The binder covers one side of a long helical stretch of UbiK, a ubiquinone biosynthesis accessory factor from Gammaproteobacteria. This surface is a narrow stripe of leucines and phenylalanines, bordered by glutamines, threonines and charged residues.

Target sequence: MINDNLLRNLGDQLGRFISDAGAREDMQKSLNTIVQTAFARLDLVTREQFDAQLETLERTRAQLAELEAEVGRLQQQLAELERATE

The starting design is a 91-residue minibinder with two helices: SRRRRIRRRLRRIGRKVARILRKLAELKGIATRLERAVNQSLANLGDGEEVAEMRRKFKKLKRRVKRLLRRIAALGARAEELAARVARLMA

Predicted starting complex, target first:
């Protein structure tokens, strides 16, 4: 779902920068920016999948409401048949 | 006859109930997996407001699925009760 090569490339870049002690402070700021950008992209993709599930949920709710109404109508018809048979 | 027609409709409803139950179970599983993925991906960034908002959205989605699962279970029980009543009238 998320691009595994993107995450692996970021991990490799982070590993190389972390081993350089002389660049730790600047690397920390750059790493935070890179990680924030990658997670913002991940959050956008996950939000799109979440919205798709919301749509499916609403369609399912509507189908359930239709079935509830149909059962109600059948219940009334059955009650009429039961009274006529008594 | 009206009795046979009602029975056929109830059987059709029973099959639709079974399909909706499977769909809701799948939605619950997907929502749980997405919530887990977001929590894992954002845990290293701390508890920002964006993380809290996404957690609230997933919790709300799971609650809605749970409510629909309760409604469909109740509908299934109602349909089974009606089917039993129709069977007694046809006996």
């Amino acid at each position: 779902m998320i691009n595994d090569n993107l995450l692996r490339n970021l991990g490799d870049q982070l590993g190389r920068f972390i081993s350089d002690a002389g660049a730790r402070e600047d690397m920390q700021k750059s790493l935070n920016t890179i990680v924030q950008t990658a997670f913002a992209r991940l959050d956008l993709v996950t939000r799109e999948q979440f919205d798709a599930q919301l749509e499916t949920l609403e369609r399912t709710r509507a189908q359930l409401a239709e079935l509830e109404a149909e059962v109600g109508r059948l219940q009334q018809q059955l009650a009429e048949l039961e009274r006529a048979t008594e | 006859s009206r009795r046979r027609r009602i029975r056929r409709r109830l059987r059709r409803i029973g099959r639709k109930v079974a399909r909706i139950l499977r769909k809701l179970a799948e939605l619950k599983g997907i929502a749980t997996r997405l919530e887990r993925a977001v929590n894992q991906s954002l845990a290293n960034l701390g508890d920002g407001e964006e993380v809290a908002e996404m957690r609230r959205k997933f919790k709300k989605l799971k609650r809605r699925v749970k409510r629909l699962l309760r409604r469909i279970a109740a509908l299934g029980a109602r349909a089974e009760e009606l089917a039993a009543r129709v069977a007694r009238l046809m006996a």

All structures and outcomes here are model predictions, and none has been checked by experiment.

At the start, both binder helices run along the stripe. Their free ends lie near target L81, and the turn between them lies toward target F39. Each round mutates the template, meaning the best design so far.

Round 1. In the K23R variant, the predicted interaction with the target is preserved. Binder K23, in the first helix, hydrogen-bonds to target Q63. Arginine keeps that bond, adds one to target T60 and touches T56. The extra contacts bring no clear benefit, so the template keeps lysine.

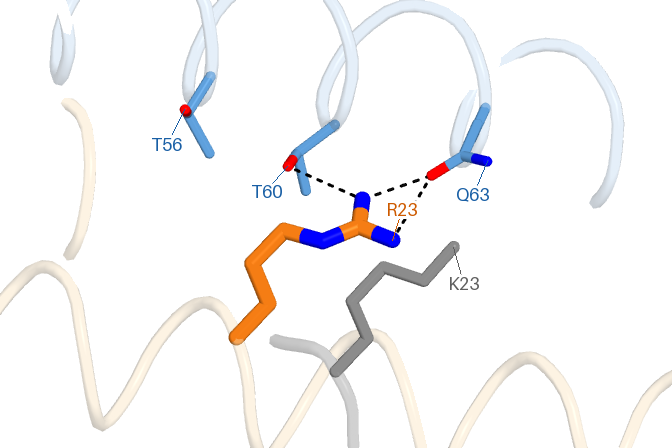
K23R beside target T56, T60 and Q63, with the old side chain in gray, the new one in orange and target residues in blue. Here and below, any dashes link polar atoms that lie close in one sampled model; the description keeps to bonds found in a majority of the models.

Round 2. With S41N and K57R present, the binder's hold is expected to stay about the same. Binder position 41 touches target F39 and L42 with either side chain. In the second helix, R57 stays against target F50 and gains a salt bridge to D51, but its positive charge remains close to target R47. Neither mutation is kept.

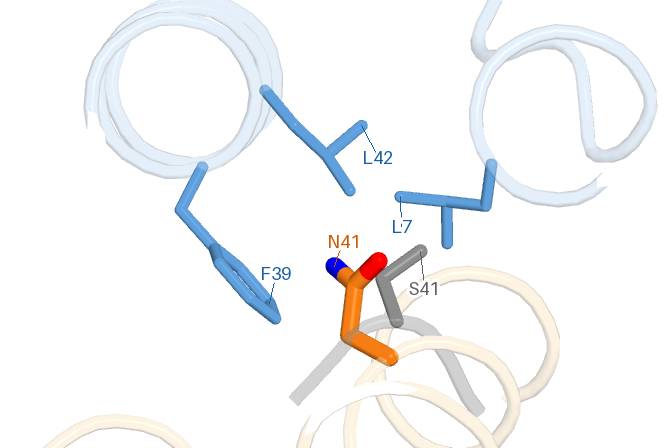
S41N with target L7, F39 and L42.

Round 3. With L89K introduced, the computed affinity falls. Near the end of the second helix, L89 rests against target L81, E82 and T85, whereas lysine retains only E82. Binder L82 also loses target L74 and L78. A charged tip probably covers this nonpolar stretch less well, and leucine stays.

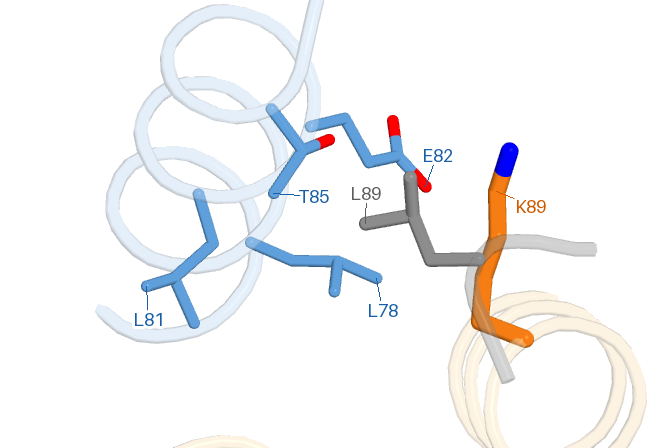
L89K with target L78, L81, E82 and T85.

Round 4. In the variant carrying I72P and L75I, the modelled interaction is weakened. In the template, binder I72 meets target L64, and binder L75 meets target L67, E68 and V71. The variant cannot be placed reliably on the target. Proline may disrupt the second helix, but its effect is not separable from that of L75I, and both are dropped.

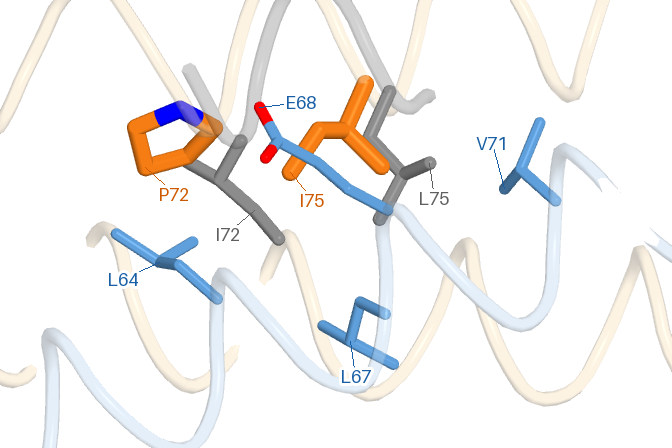
I72P and L75I with target L64, L67, E68 and V71.

Round 5. Given R78V and L89R together, the binder's hold is predicted to loosen. Binder R78 normally lies along target V71 and hydrogen-bonds to Q75, a bond that valine's side chain cannot make. L89R again puts a charge in place of the leucine by target L81. Either could be responsible, but the new binding geometry is uncertain. The template is unchanged.

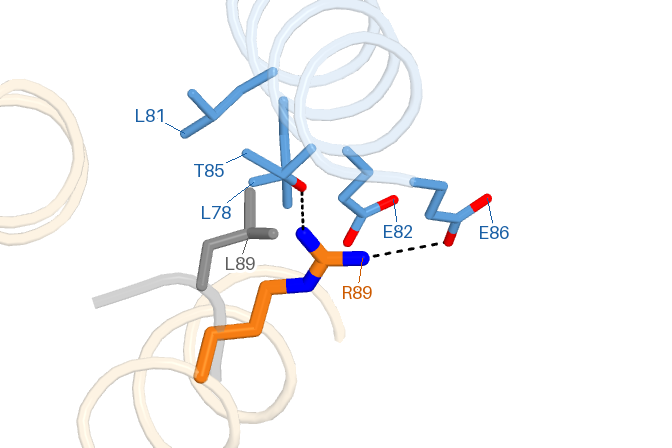
L89R with target L78, L81, E82, T85 and E86.

Round 6. With I30V and L34V introduced, the predicted affinity drops. Both shorten side chains in the first helix. Position 30 still contacts target Q53, but where binder L34 sat against target Q49, valine only grazes Q49 and T46. Lost reach is a plausible cause, though neither mutation is tested alone. Both are discarded.

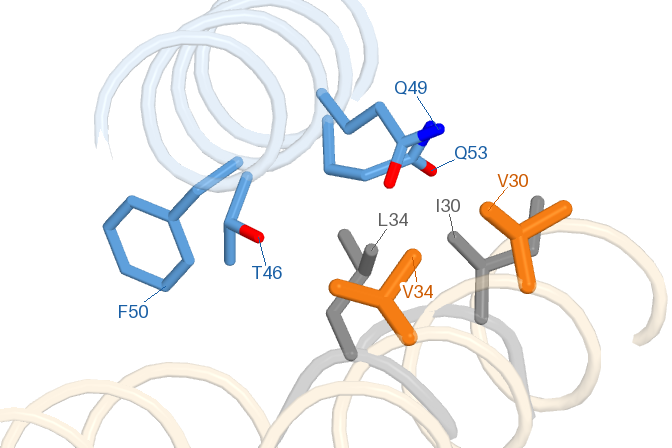
I30V and L34V with target T46, Q49, F50 and Q53.

Round 7. In the R3M and R71K variant, the computed interaction is weaker. Binder position 3 keeps target L81 and trades a hydrogen bond to T85 for contact with L78. Binder position 71 keeps target L64 but loses its salt bridge to E68, perhaps because lysine is shorter. Either lost polar link may matter, and both arginines stay.

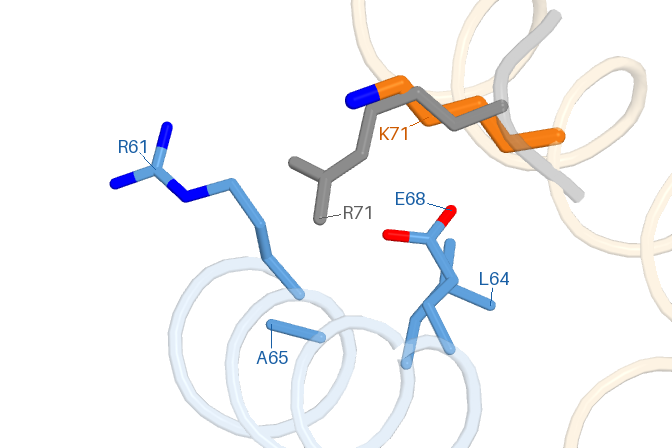
R71K with target R61, L64, A65 and E68.

Round 8. When R2T and L61I are present, the binder's grip is expected to slacken. In the template, binder R2 pairs with target E80 and touches L81, while binder L61 leans on target F50. Threonine cannot form the salt bridge, and isoleucine branches closer to the backbone than leucine. No dependable placement emerges to show which matters, and neither is kept.

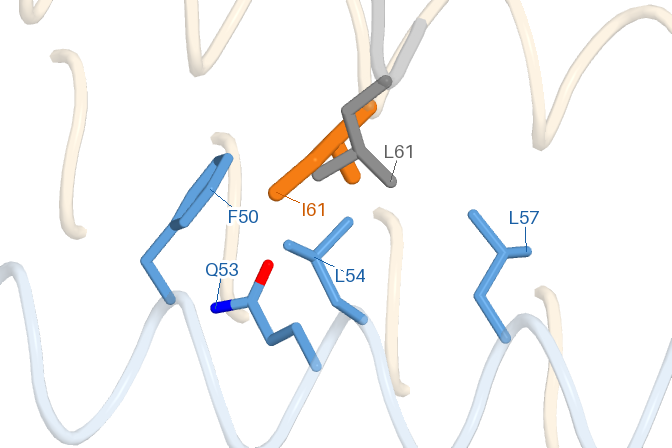
L61I with target F50, Q53, L54 and L57.

Round 9. With Q40F introduced, the predicted affinity rises. Binder Q40, late in the first helix, has no lasting contact with the target. Phenylalanine reaches target L7 and F39, probably burying nonpolar surface that glutamine left open. Binder M54 also gains target F50, and binder L61 gains target L57. Q40F enters the template.

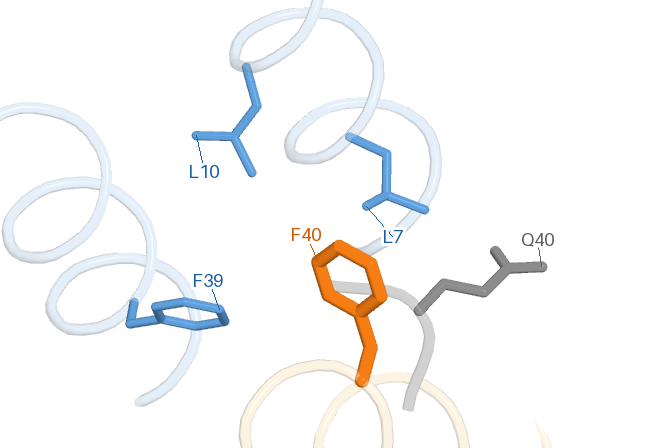
Q40F with target L7, L10 and F39.

Round 10. In the T32S variant, the modelled interaction is essentially unchanged. Neither side chain makes steady contact with the target from this first-helix position, which may be why removing a methyl group matters little. The salt bridge from binder R2 to target E80 disappears at no evident cost. The template keeps T32.

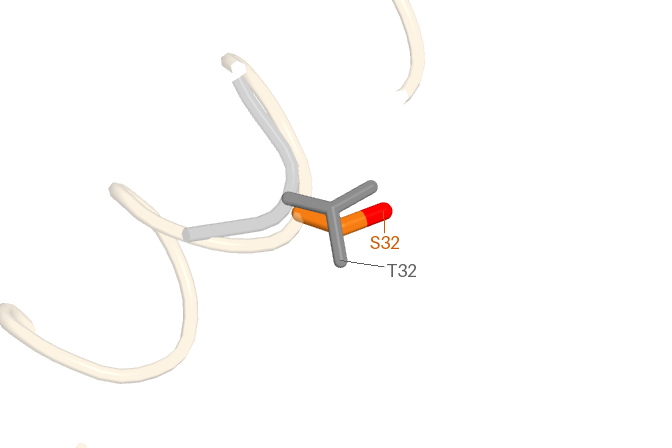
T32S, with no target residue near enough to draw.

Round 11. With S41N added on its own, the binder's hold is predicted to loosen. Serine here touches target F39, and asparagine touches both F39 and L42. Binder R2 loses target E80, but that also happened harmlessly in round 10, so the contacts do not explain the decline. The neutral result in round 2 came with K57R and without F40, suggesting that context matters. S41 stays.

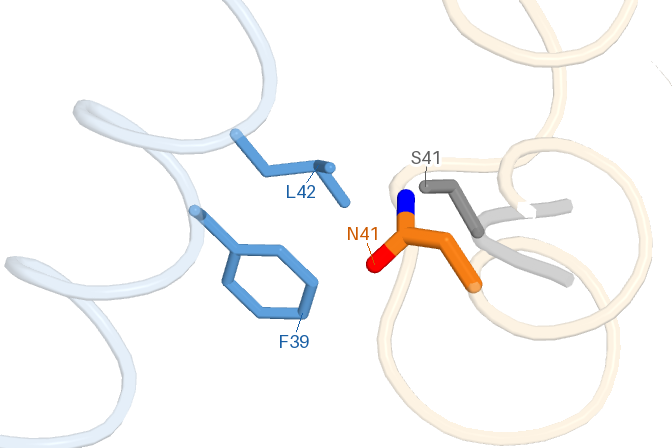
S41N with target F39 and L42.

Round 12. With V38T and F58L introduced, the computed affinity increases. Binder position 38 only brushes target T46, before and after. In the second helix, L58 keeps the contact that phenylalanine made with target F50 and gives up T46. A smaller side chain might fit more easily, or threonine might better suit its polar neighbour, but the contacts do not settle it. Both mutations join the template.

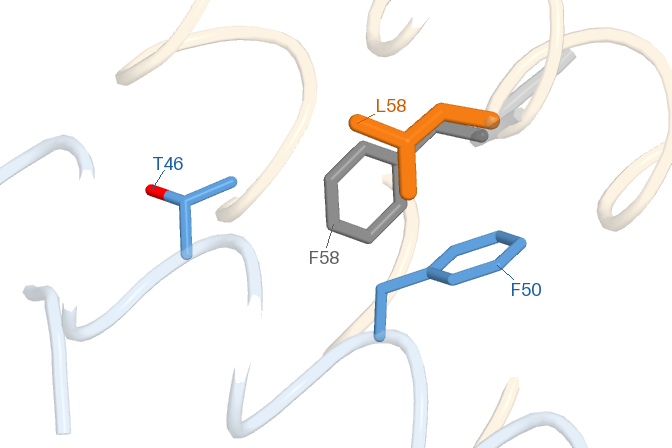
F58L with target T46 and F50.

Round 13. In the L27Y variant, the predicted interaction is greatly weakened. Tyrosine meets the same target residues as leucine, Q53, T56 and L57, in the middle of the interface. Elsewhere, binder V65 gains target L57 and binder A37 loses target I2. These small changes hardly account for so large a loss, though the bulky ring may fit poorly between the helices. L27 is retained.

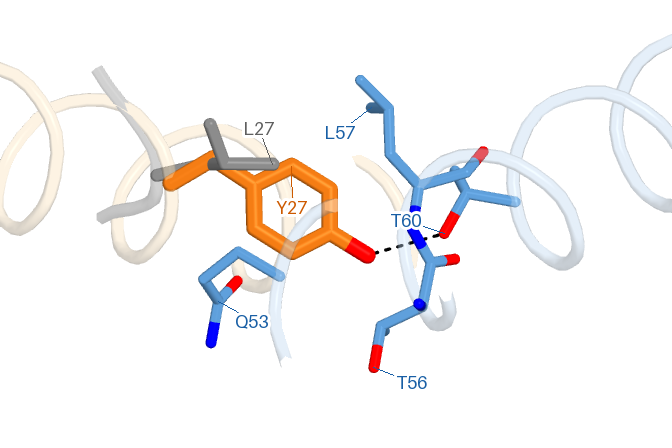
L27Y with target Q53, T56, L57 and T60.

Round 14. Once F40R is present, the binder's hold is expected to loosen sharply. In this template, binder F40 nestles among target L7, L10 and F39, while arginine finds no steady partner. Binder A37 also loses target L42, and binder N44 loses target F39. This hydrophobic cluster seems to suit a ring far better than a charge, and F40 stays.

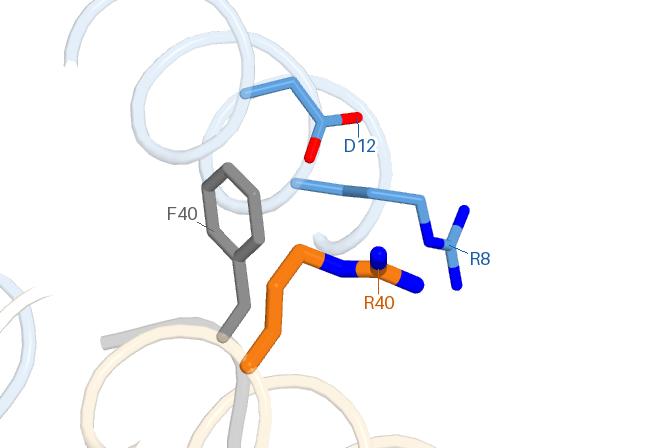
F40R with target R8 and D12, the old binder laid onto the new pose.

Round 15. With K57I introduced, the modelled affinity falls. Both side chains touch target F50, and the losses appear on the other binder helix, where A37 leaves target I2 and L42, and F40 leaves target F39. Arginine was tolerated here alongside S41N, so a long, flexible side chain may sit better than a branched one. The template keeps K57.

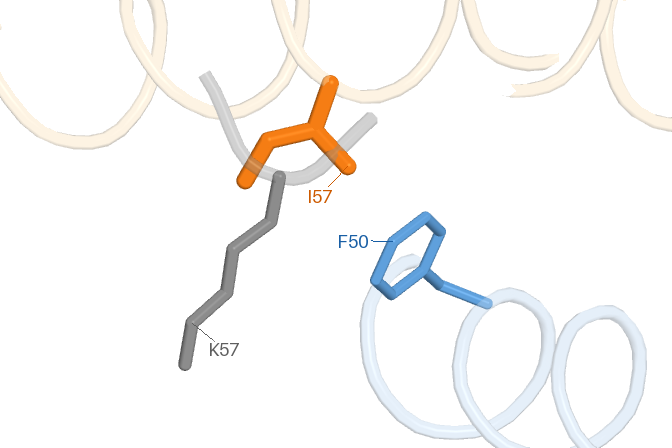
K57I with target F50.

Round 16. In the L27D variant, the computed interaction is far weaker. Leucine's contacts with target Q53, T56 and L57 give way to a complex with no trustworthy geometry. Aspartate is short, costly to bury and a poor helix former. Taken with L27Y, this suggests that both size and nonpolar character matter here. L27 stays.

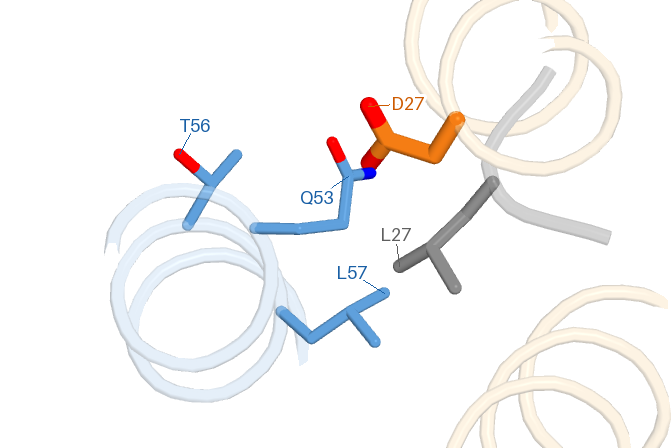
L27D with target Q53, T56 and L57.

Round 17. With N44M present, the binder's grip is predicted to hold steady. Near the end of the first helix, asparagine and methionine both lie against target F39. The more hydrophobic side chain finds no additional partner, and it is not carried forward.

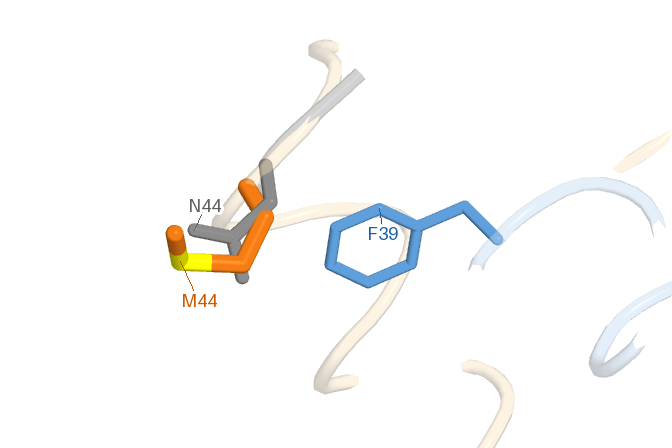
N44M with target F39.

Round 18. With I13R introduced, the predicted affinity rises. Binder I13 contacts target E70 and V71, whereas arginine lies along target L74 and Q77 and hydrogen-bonds to Q77. The pose shifts as well: binder I6 moves from target Q77 to A84 and T85, binder R9 moves from target L74 to L81, and binder R2 leaves L81. Arginine's nonpolar stem and polar tip appear to suit a leucine next to a glutamine, although the gain may come from the wider rearrangement. I13R enters the template.

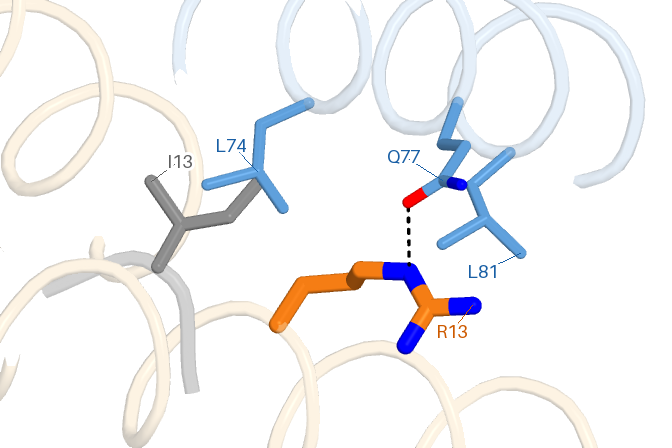
I13R with target L74, Q77 and L81, the old binder laid onto the new pose.

Round 19. In the S41D variant, the modelled interaction is weakened. In the shifted template, binder S41 hydrogen-bonds to target Q49 and Q53, but aspartate makes no stable contact. Binder T38 also loses its bond to target Q53, and binder L61 loses target L54. A small hydroxyl that can both donate and accept hydrogen bonds probably fits these glutamines better than a carboxylate. S41 stays.

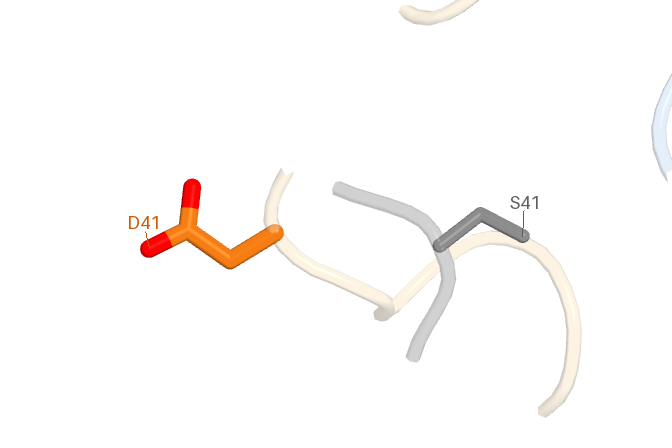
S41D, with the old binder laid onto the new pose and no target residue near enough to draw.

The best design is the template from round 18, which carries I13R, V38T, Q40F and F58L. It is predicted to bind far better than the starting design, and its interface is modelled with confidence.

Final sequence: SRRRRIRRRLRRRGRKVARILRKLAELKGIATRLERATNFSLANLGDGEEVAEMRRKLKKLKRRVKRLLRRIAALGARAEELAARVARLMA

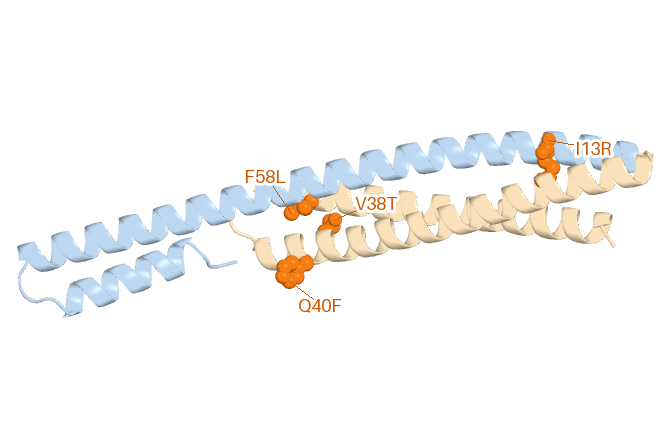
The whole final complex, with the target in pale blue, the binder in pale orange and the side chains that differ from the start as orange spheres.

For this target, the predictions favor two intact helices that cover the hydrophobic stripe with mostly aliphatic side chains. In the final pose, binder L34, M54, L58 and L61 cover the region around target F50 and L57. Binder I20, L24, L27, L68, I72 and L75 cover the middle, around target L64 and L67, and binder I6, L10, V86 and L89 cover target L78 through T85. Many of these are never mutated alone, so the clearest evidence is for leucine at binder positions 27 and 89. Phenylalanine at binder position 40 is favored in the earlier pose, but it has no steady contact after the shift, leaving its final role uncertain.

Along the polar borders, the favored design uses long basic side chains and small hydroxyls. Binder R13 and R78 hydrogen-bond to target Q77 and Q75, binder R71 and R85 pair with target E68 and E82, and binder K57 lies against target F50. Binder T38 and S41 share target Q53, although T38 is supported only in combination with L58.

The predictions disfavor tyrosine or aspartate at binder position 27, arginine at 40, isoleucine at 57, lysine at 89, and aspartate at 41, where asparagine can also be costly. Paired mutations argue more tentatively against proline within the second helix, shorter side chains at 30 and 34, and replacing arginines that bond to the target. Extra contacts alone do not reliably improve predicted binding, so each side chain is best judged by how its size and polarity fit the pose the binder adopts.